Residue replacements in an antibody Fv modelled against a putative Se/S carrier protein-like domain

The target was a putative Se/S carrier protein-like domain-containing protein from Bacillota.

Target sequence: MREFFVAFRSRAEAVRFYEDLSSYAISCKLINTPSSAKVGCGLSVKLFAKDMQQAKIVLQRGRYSSAIGFYYFGTNGSAIRL

Starting Fv, numbered sequentially along each chain: VH: DVQLQESGPSLVKPSQTLSLTCSVTGDSDTLEAWSWIRKFPGNRLEYMGYVMVFGKAVYNPSLKSRISITRDTSKNQYYLDLNSVTTEDTATYYCANLNAIYWGQGTLVTVSA VL: DIVLTQSPATLSVTPGNSVSLSCRASQSVDGNLHWYQQKSHESPRLLIKAASIRESGIPSRFSGSGSGTDFTLSINSVETEDFGMYFCQQFIDKTMTFGGGTKLEIK

Computed backbone of the complex, before any changes:
Amino acid sequence: MREFFVAFRSRAEAVRFYEDLSSYAISCKLINTPSSAKVGCGLSVKLFAKDMQQAKIVLQRGRYSSAIGFYYFGTNGSAIRL
Amino acid sequence: DVQLQESGPSLVKPSQTLSLTCSVTGDSDTLEAWSWIRKFPGNRLEYMGYVMVFGKAVYNPSLKSRISITRDTSKNQYYLDLNSVTTEDTATYYCANLNAIYWGQGTLVTVSA
Amino acid sequence: DIVLTQSPATLSVTPGNSVSLSCRASQSVDGNLHWYQQKSHESPRLLIKAASIRESGIPSRFSGSGSGTDFTLSINSVETEDFGMYFCQQFIDKTMTFGGGTKLEIK
Repeated sequence: MREFFVAFRSRAEAVRFYEDLSSYAISCKLINTPSSAKVGCGLSVKLFAKDMQQAKIVLQRGRYSSAIGFYYFGTNGSAIRL
Repeated sequence: DVQLQESGPSLVKPSQTLSLTCSVTGDSDTLEAWSWIRKFPGNRLEYMGYVMVFGKAVYNPSLKSRISITRDTSKNQYYLDLNSVTTEDTATYYCANLNAIYWGQGTLVTVSA
Repeated sequence: DIVLTQSPATLSVTPGNSVSLSCRASQSVDGNLHWYQQKSHESPRLLIKAASIRESGIPSRFSGSGSGTDFTLSINSVETEDFGMYFCQQFIDKTMTFGGGTKLEIK
């Protein structure tokens, strides 16, 4: 199953997004932002591609001002911005 | 591909502390929140609380004075401690992830003299 | 403090017939209402998330509807494997509660 993550500048917002997605019963995991994303230290929320559209809706509704972007993993495991 | 397994005593005496362990396998790189949920005789479910990797725990207010949920990151284990139990705490105890998609198989704990 | 009230407490049905199970919230949950099935000696299984979205692998005879405070789980043409307990659940603002359950049993 293809996975992606949403990176945040704010750790508090990443945790809130994880809790929001969880309240919708969406399978997701809180992770340390991969260094290959080159956005500094932080937290990200990883989830399955099948849930990407619902994740975008939740992100918009929750007004996440520190959301950086959506990323997936390339062939070498490096984070690639969508 | 996360697997959850509850363990601990099946019988606890009134006034003692009920202590259970949830062992999580299949994912070592996540900062997930893990929760405890119990089912009473008569089929009522009660959410007990959860704990984040960073030590923040959130408890059902009805249990707040008696409950502690903690973790050991080196063992990927999560613990439930429920103090001062009575026969009304007899239930099947489940661990689950925060979004309640993955559940352990449950462990029956009977509180009796 | 959100209370979920399920009705009826017990629902007897002949296989092949359709049923509806009700869940009412004491205040609005904005569609964050989920349905679980629990059969004897099994862990709960998520059926419907966010009021109306079937979880992967759930048969199409299960459907959910409602918003705000009034929610329904419908089972079209009940099968023998469907008997058991059904719970609604909400998770808003770190507050999680379950309804009291509806027992679906053979008539």

All structures and effects on binding were computed, and none was measured.

The first step was light-chain Lys49→Ile, at a framework lysine that lay against target Ala25 and near the like charge of target Lys50. The prediction was a regression from the parent sequence. The variant could not be placed reliably on the target. Any relief of charge repulsion was apparently outweighed by losing a flexible, polar side chain.

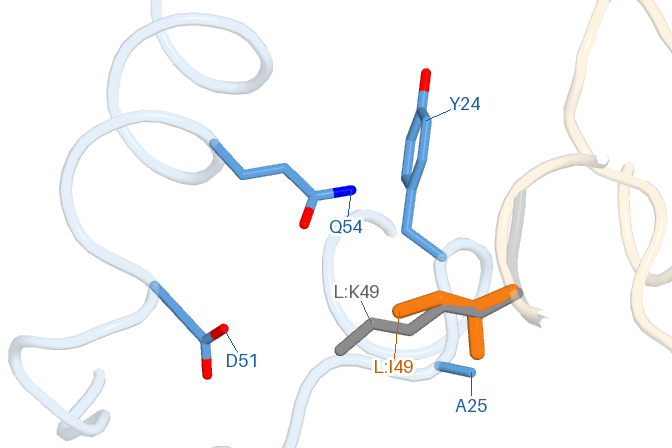
Light-chain Lys49→Ile overlaid on the parent pose near target Ala25 and Asp51, with the old side chain gray, the new one orange and target residues blue. These views use one predicted model apiece and draw its polar contacts as dashes; the text counts only contacts that most of the models share.

Light-chain Lys49→Phe put an aromatic ring in place of the same lysine beside target Ala25. This replacement was predicted to disfavor binding, and the pose was again uncertain. With target Asp51 also nearby, the site may have been too polar for either hydrophobic residue.

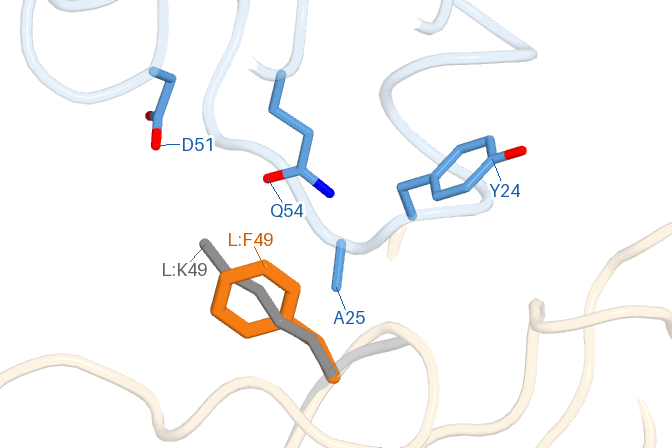
Light-chain Lys49→Phe overlaid on the parent pose near target Tyr24, Ala25, Asp51 and Gln54.

Heavy-chain Asn99→Ile altered a CDR-H3 residue that touched target Ser22 and hydrogen-bonded to the backbone of target Ile26. The variant showed a predicted loss of affinity. No dependable pose emerged, possibly because the β-branched isoleucine was difficult to fit so close to the target backbone.

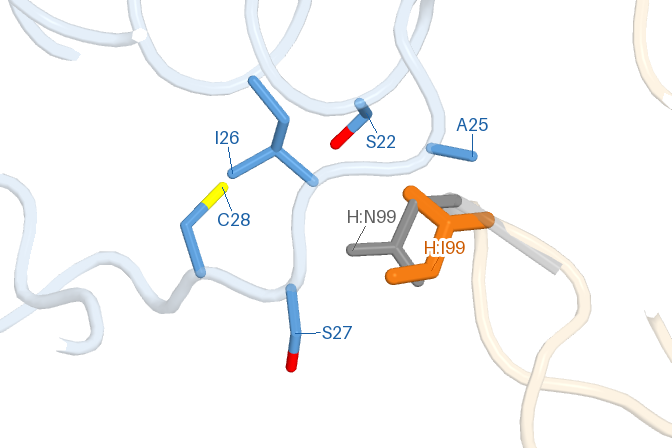
Heavy-chain Asn99→Ile beside target Ser22 and Ala25 through Cys28.

Heavy-chain Thr30→Ile replaced a CDR-H1 threonine resting on target Lys29. Modelled binding was essentially unchanged from the parent sequence, which was kept. The isoleucine made no persistent contact with the target, suggesting that the threonine's packing had contributed little.

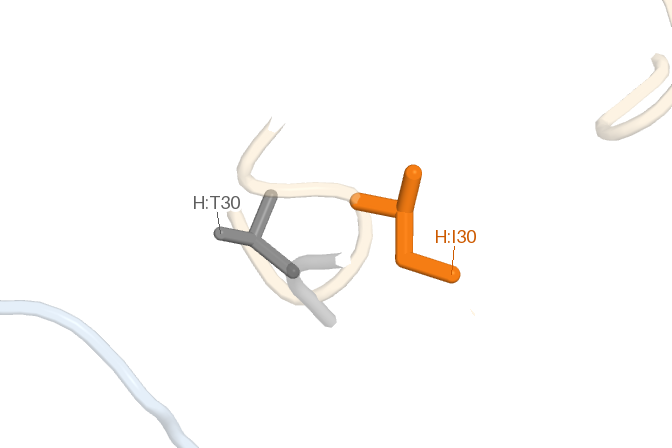
Heavy-chain Thr30→Ile with the parent overlaid on the new pose and no target residue close enough to be drawn.

Heavy-chain Asp27→Asn neutralized a CDR-H1 aspartate that formed a salt bridge with target Lys29. The replacement was computed to disfavor binding, and the complex could not be modelled with confidence. Because asparagine nearly matches aspartate in size, the missing negative charge was the likely cause.

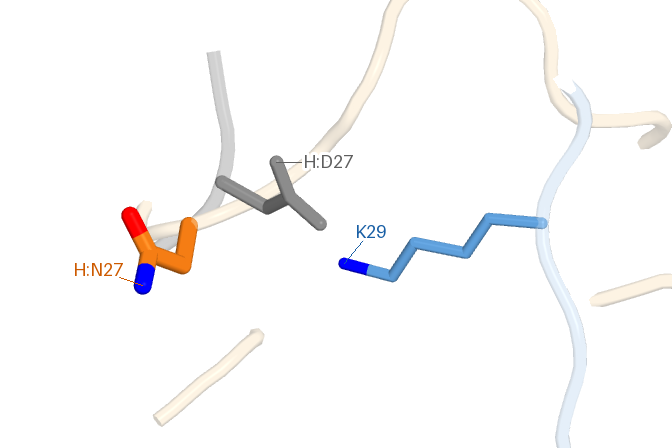
Heavy-chain Asp27→Asn beside target Lys29.

The next step combined heavy-chain Ala33→Trp/light-chain His34→Met. The alanine lay against target Tyr18 and hydrogen-bonded to it through its own backbone, while the histidine bonded to the backbone of target Ser23 and touched target Tyr24 and Ala25. Predicted affinity fell, and no reliable pose was obtained. Tryptophan may have crowded Tyr18, and methionine could not reproduce the histidine's hydrogen bond, but the effects were not separable.

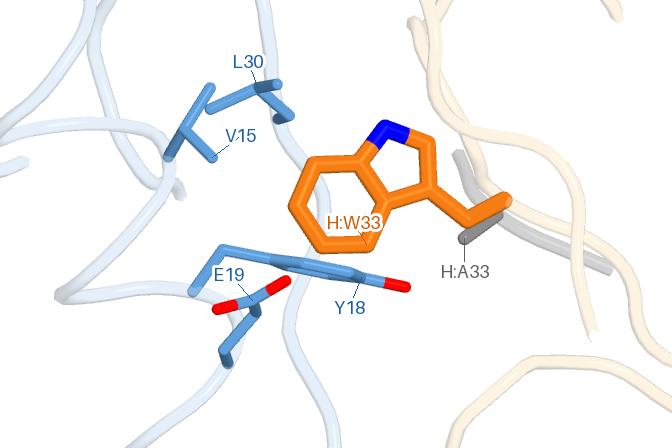
Heavy-chain Ala33→Trp near target Val15, Tyr18, Glu19 and Leu30.

Heavy-chain Ile101→Tyr enlarged a CDR-H3 residue in contact with target Ser27. The prediction was about level with the parent sequence, which was retained. Tyrosine kept the Ser27 contact, and heavy-chain Asn99 gained packing against target Ile26. The position seemed to have room for a ring without profiting from it.

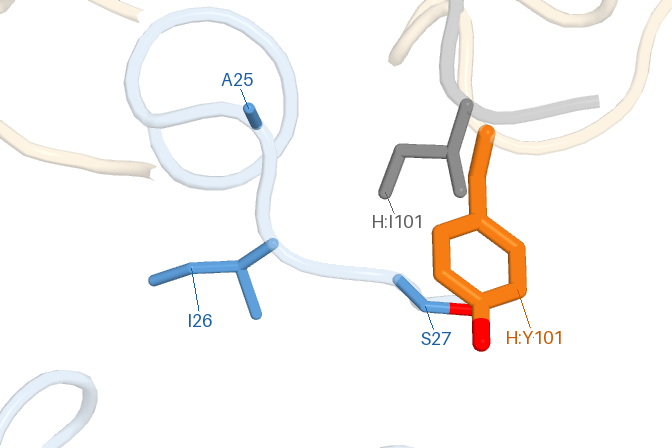
Heavy-chain Ile101→Tyr beside target Ala25, Ile26 and Ser27.

Heavy-chain Tyr50→Phe removed the hydroxyl from a CDR-H2 tyrosine that hydrogen-bonded to target Glu19. This was predicted to disfavor binding, and the placement of the Fv became uncertain. In this parent sequence, the change probably left the glutamate facing a nonpolar ring with no polar partner.

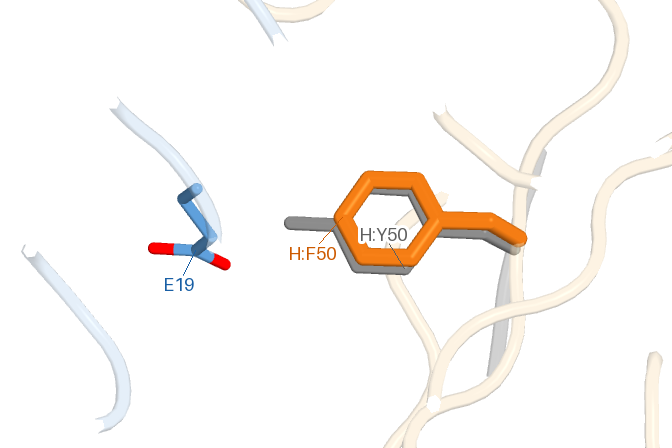
Heavy-chain Tyr50→Phe overlaid on the parent pose beside target Glu19.

Heavy-chain Met52→Arg replaced a CDR-H2 methionine lying across target Val15 and Tyr18. The variant gained predicted affinity and became the parent sequence. Arg52 formed a salt bridge with target Glu19, whose hydrogen bond to heavy-chain Tyr50 disappeared. Heavy-chain Val53 now touched target Leu30, and heavy-chain Phe54 touched target Val15. The glutamate had apparently acquired a better, charged partner, while neighboring residues took over the hydrophobic packing.

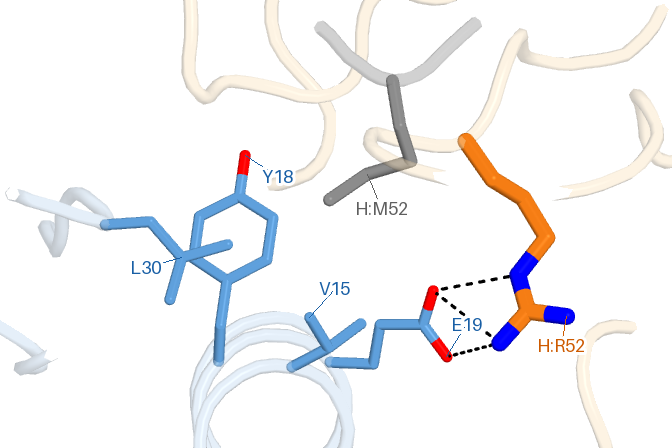
Heavy-chain Met52→Arg near target Val15, Tyr18, Glu19 and Leu30.

Light-chain Ala50→Pro changed a CDR-L2 alanine that only grazed target Gln54. The prediction was a large regression from the parent sequence, with no trustworthy pose. So slight a contact did not explain the result. Proline restricts backbone geometry and lacks an amide hydrogen, so it may have distorted the loop.

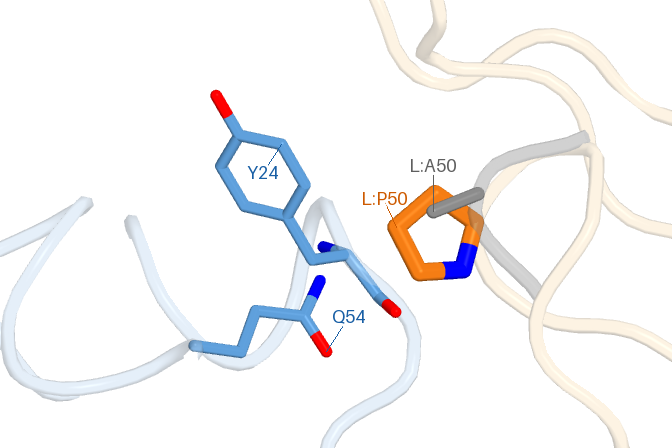
Light-chain Ala50→Pro overlaid on the parent pose near target Tyr24 and Gln54.

Light-chain His34→Gly removed the CDR-L1 side chain that hydrogen-bonded to the backbone of target Ser23 and rested on target Tyr24 and Ala25. The replacement strongly disfavored modelled binding. No well-defined pose was found. Glycine could supply neither the bond nor the packing, and probably left a cavity.

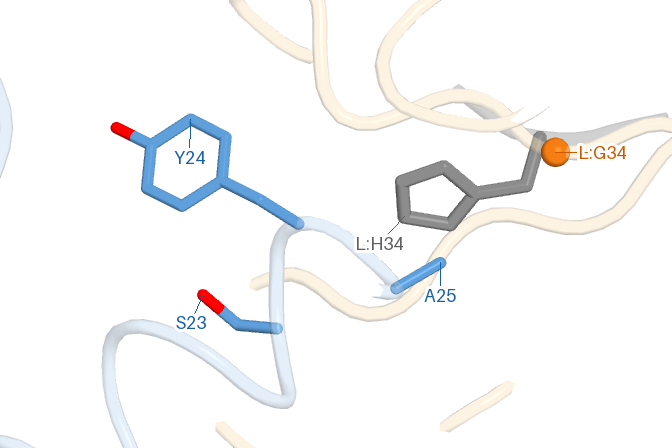
Light-chain His34→Gly beside target Ser23, Tyr24 and Ala25.

Light-chain His34→Phe exchanged the same histidine, facing target Ser23 through Ala25, for a somewhat larger nonpolar ring. The predicted loss of affinity was large, and the pose was again unreliable. Ring packing alone was evidently insufficient. Methionine, glycine and phenylalanine all lack a side-chain hydrogen-bond donor, which pointed to the bond with the Ser23 backbone as important.

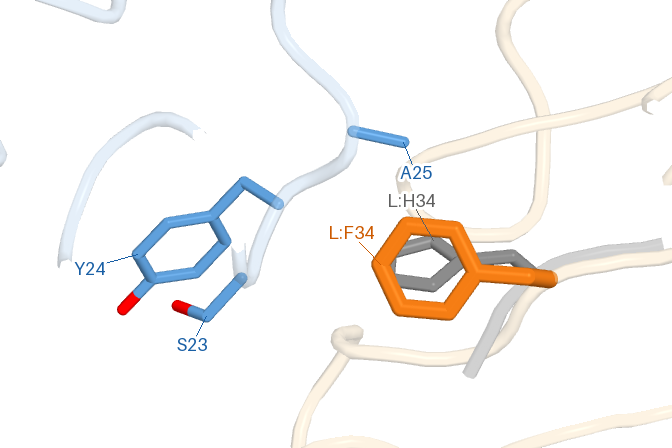
Light-chain His34→Phe beside target Ser23, Tyr24 and Ala25.

Heavy-chain Glu32→Arg/Ile101→Val reversed the charge of a CDR-H1 residue lying against target Lys29 and shortened the residue touching target Ser27. The prediction was a regression from the parent sequence, and the variant could not be positioned confidently. Repulsion between arginine and Lys29 was plausible, as was reduced packing by valine, but neither replacement was tested alone.

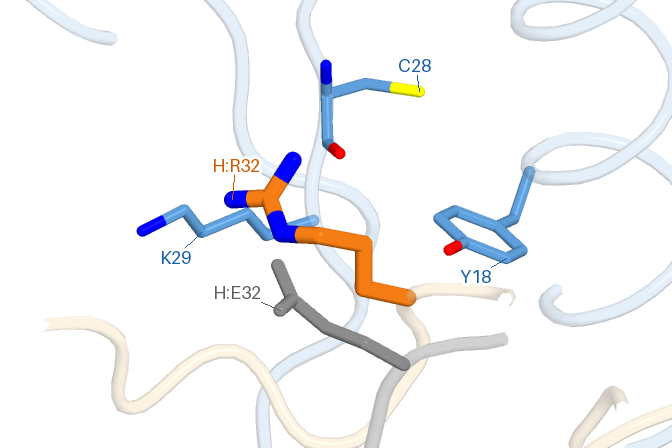
Heavy-chain Glu32→Arg overlaid on the parent pose near target Tyr18, Cys28 and Lys29.

Light-chain Ser56→Arg replaced a CDR-L2 serine in marginal contact with target Met1 and Lys50. This was computed to disfavor binding strongly, and no convincing pose remained. The serine's faint contacts could hardly account for the effect. More likely, a bulky cation was poorly tolerated beside Lys50.

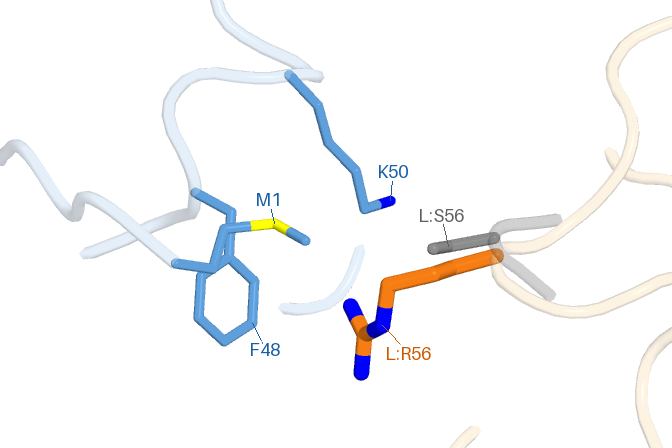
Light-chain Ser56→Arg overlaid on the parent pose near target Met1, Phe48 and Lys50.

Heavy-chain Asn99→Ala shortened the residue that touched target Ser22 and hydrogen-bonded to the backbone of target Ile26. The variant showed a large gain in predicted affinity and became the parent sequence. Ala99 gave up the hydrogen bond and sat against target Ser22 and Ala25. Heavy-chain Ile101 reached target Ile26, and heavy-chain Leu31 recovered a backbone hydrogen bond with target Leu30 seen in the starting design, although light-chain Phe91 lost contact with Ser22. Taken with the isoleucine result, this suggested that small size mattered more than hydrogen bonding here, perhaps by letting the surfaces settle closer.

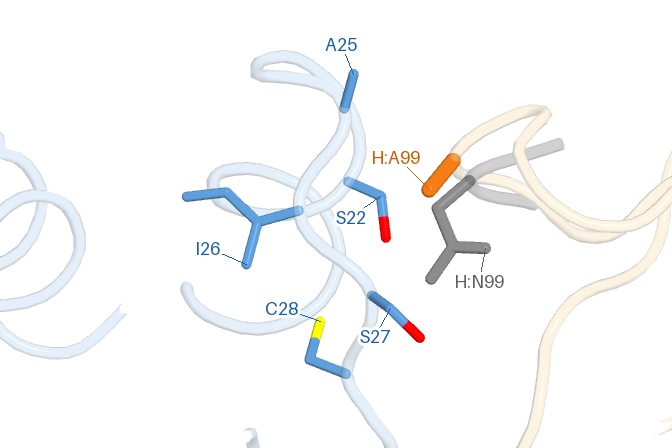
Heavy-chain Asn99→Ala beside target Ser22 and Ala25 through Cys28.

Heavy-chain Leu31→Met/light-chain Asn32→Arg altered the first CDR of each chain. The leucine touched target Leu30 and shared a backbone hydrogen bond with it, while the asparagine bonded to the backbone and side chain of target Ser23 and lay against target Tyr24. The prediction was an improvement, and both replacements entered the parent sequence. Met31 kept the Leu30 interactions and also reached target Ile31. Arg32 formed a salt bridge with target Asp20, hydrogen-bonded to Ser23 and Tyr24, and still lay against Tyr24. Light-chain Phe91 regained its contact with target Ser22. Both the added charge pair and the wider packing may have helped, but their shares were unresolved.

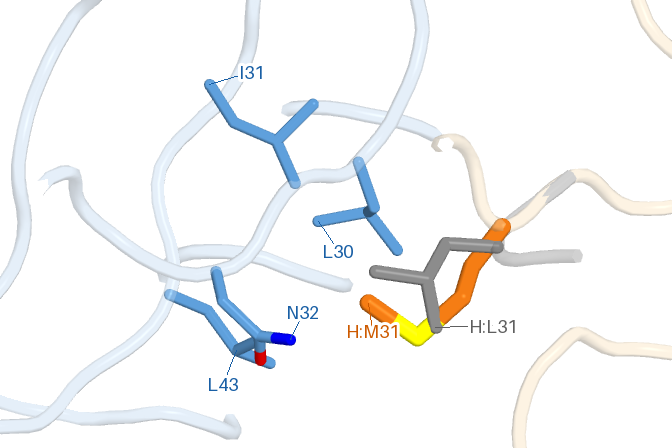
Heavy-chain Leu31→Met near target Leu30, Ile31, Asn32 and Leu43.

Heavy-chain Glu32→Gln removed the charge from the residue resting on target Lys29. Its predicted influence on binding was about neutral, and the parent sequence was kept. Glutamine made the same contact, implying that the negative charge was dispensable here.

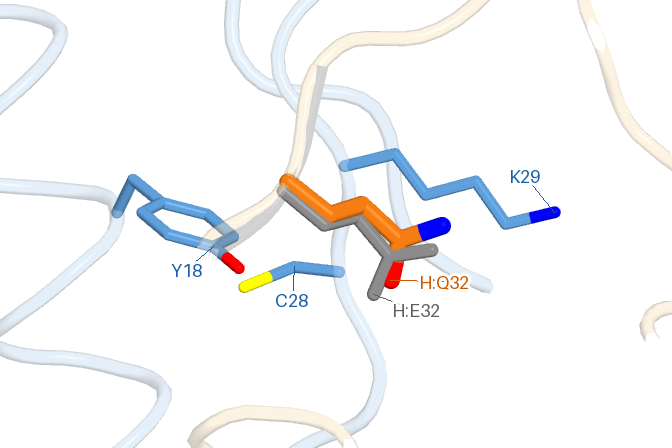
Heavy-chain Glu32→Gln near target Tyr18, Cys28 and Lys29.

The best design overall carried heavy-chain Leu31→Met/Met52→Arg/Asn99→Ala and light-chain Asn32→Arg. It was predicted to bind far better than the starting design, and its interface was modelled with confidence.

Final Fv: VH: DVQLQESGPSLVKPSQTLSLTCSVTGDSDTMEAWSWIRKFPGNRLEYMGYVRVFGKAVYNPSLKSRISITRDTSKNQYYLDLNSVTTEDTATYYCANLAAIYWGQGTLVTVSA VL: DIVLTQSPATLSVTPGNSVSLSCRASQSVDGRLHWYQQKSHESPRLLIKAASIRESGIPSRFSGSGSGTDFTLSINSVETEDFGMYFCQQFIDKTMTFGGGTKLEIK

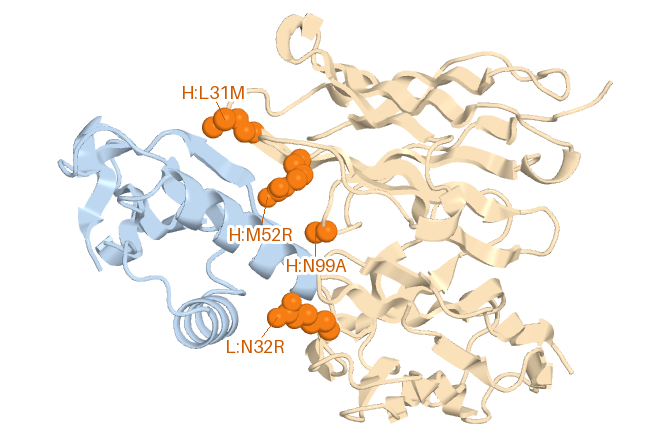
The final complex, with the target pale blue, the Fv pale orange and side chains that differ from the start as orange spheres.

Taken together, the predictions favored a binder that met the target helix from Val15 to Tyr24 with positive charge at its acidic residues and a close fit elsewhere. Arginine at heavy-chain 52 suited target Glu19, and arginine at light-chain 32 paired with target Asp20, although it was tested only alongside another replacement. Heavy-chain 99 was best kept small against target Ser22 and Ala25, and light-chain 34 favored histidine for its bond to the target Ser23 backbone. Heavy-chain Ala33, Val53, Phe54 and Leu98 and light-chain Phe91 supplied nonpolar packing along the helix, while heavy-chain Met31 lay on target Leu30 and Ile31 and secured Leu30 through the backbone.

Around this core, the predictions favored complementary charges. In the final model, light-chain Asp30, Lys49 and Glu55 paired with target Arg61, Asp51 and Lys50, respectively. Heavy-chain Asp27 was preferred to asparagine near target Lys29, though its salt bridge was absent from the final model. Heavy-chain positions 30, 32 and 101 tolerated isoleucine, glutamine and tyrosine, respectively, without benefit. The predictions argued against hydrophobic residues at light-chain 49, proline at light-chain 50, arginine at light-chain 56, isoleucine at heavy-chain 99, and any change that left target Glu19 or the Ser23 backbone without a polar partner.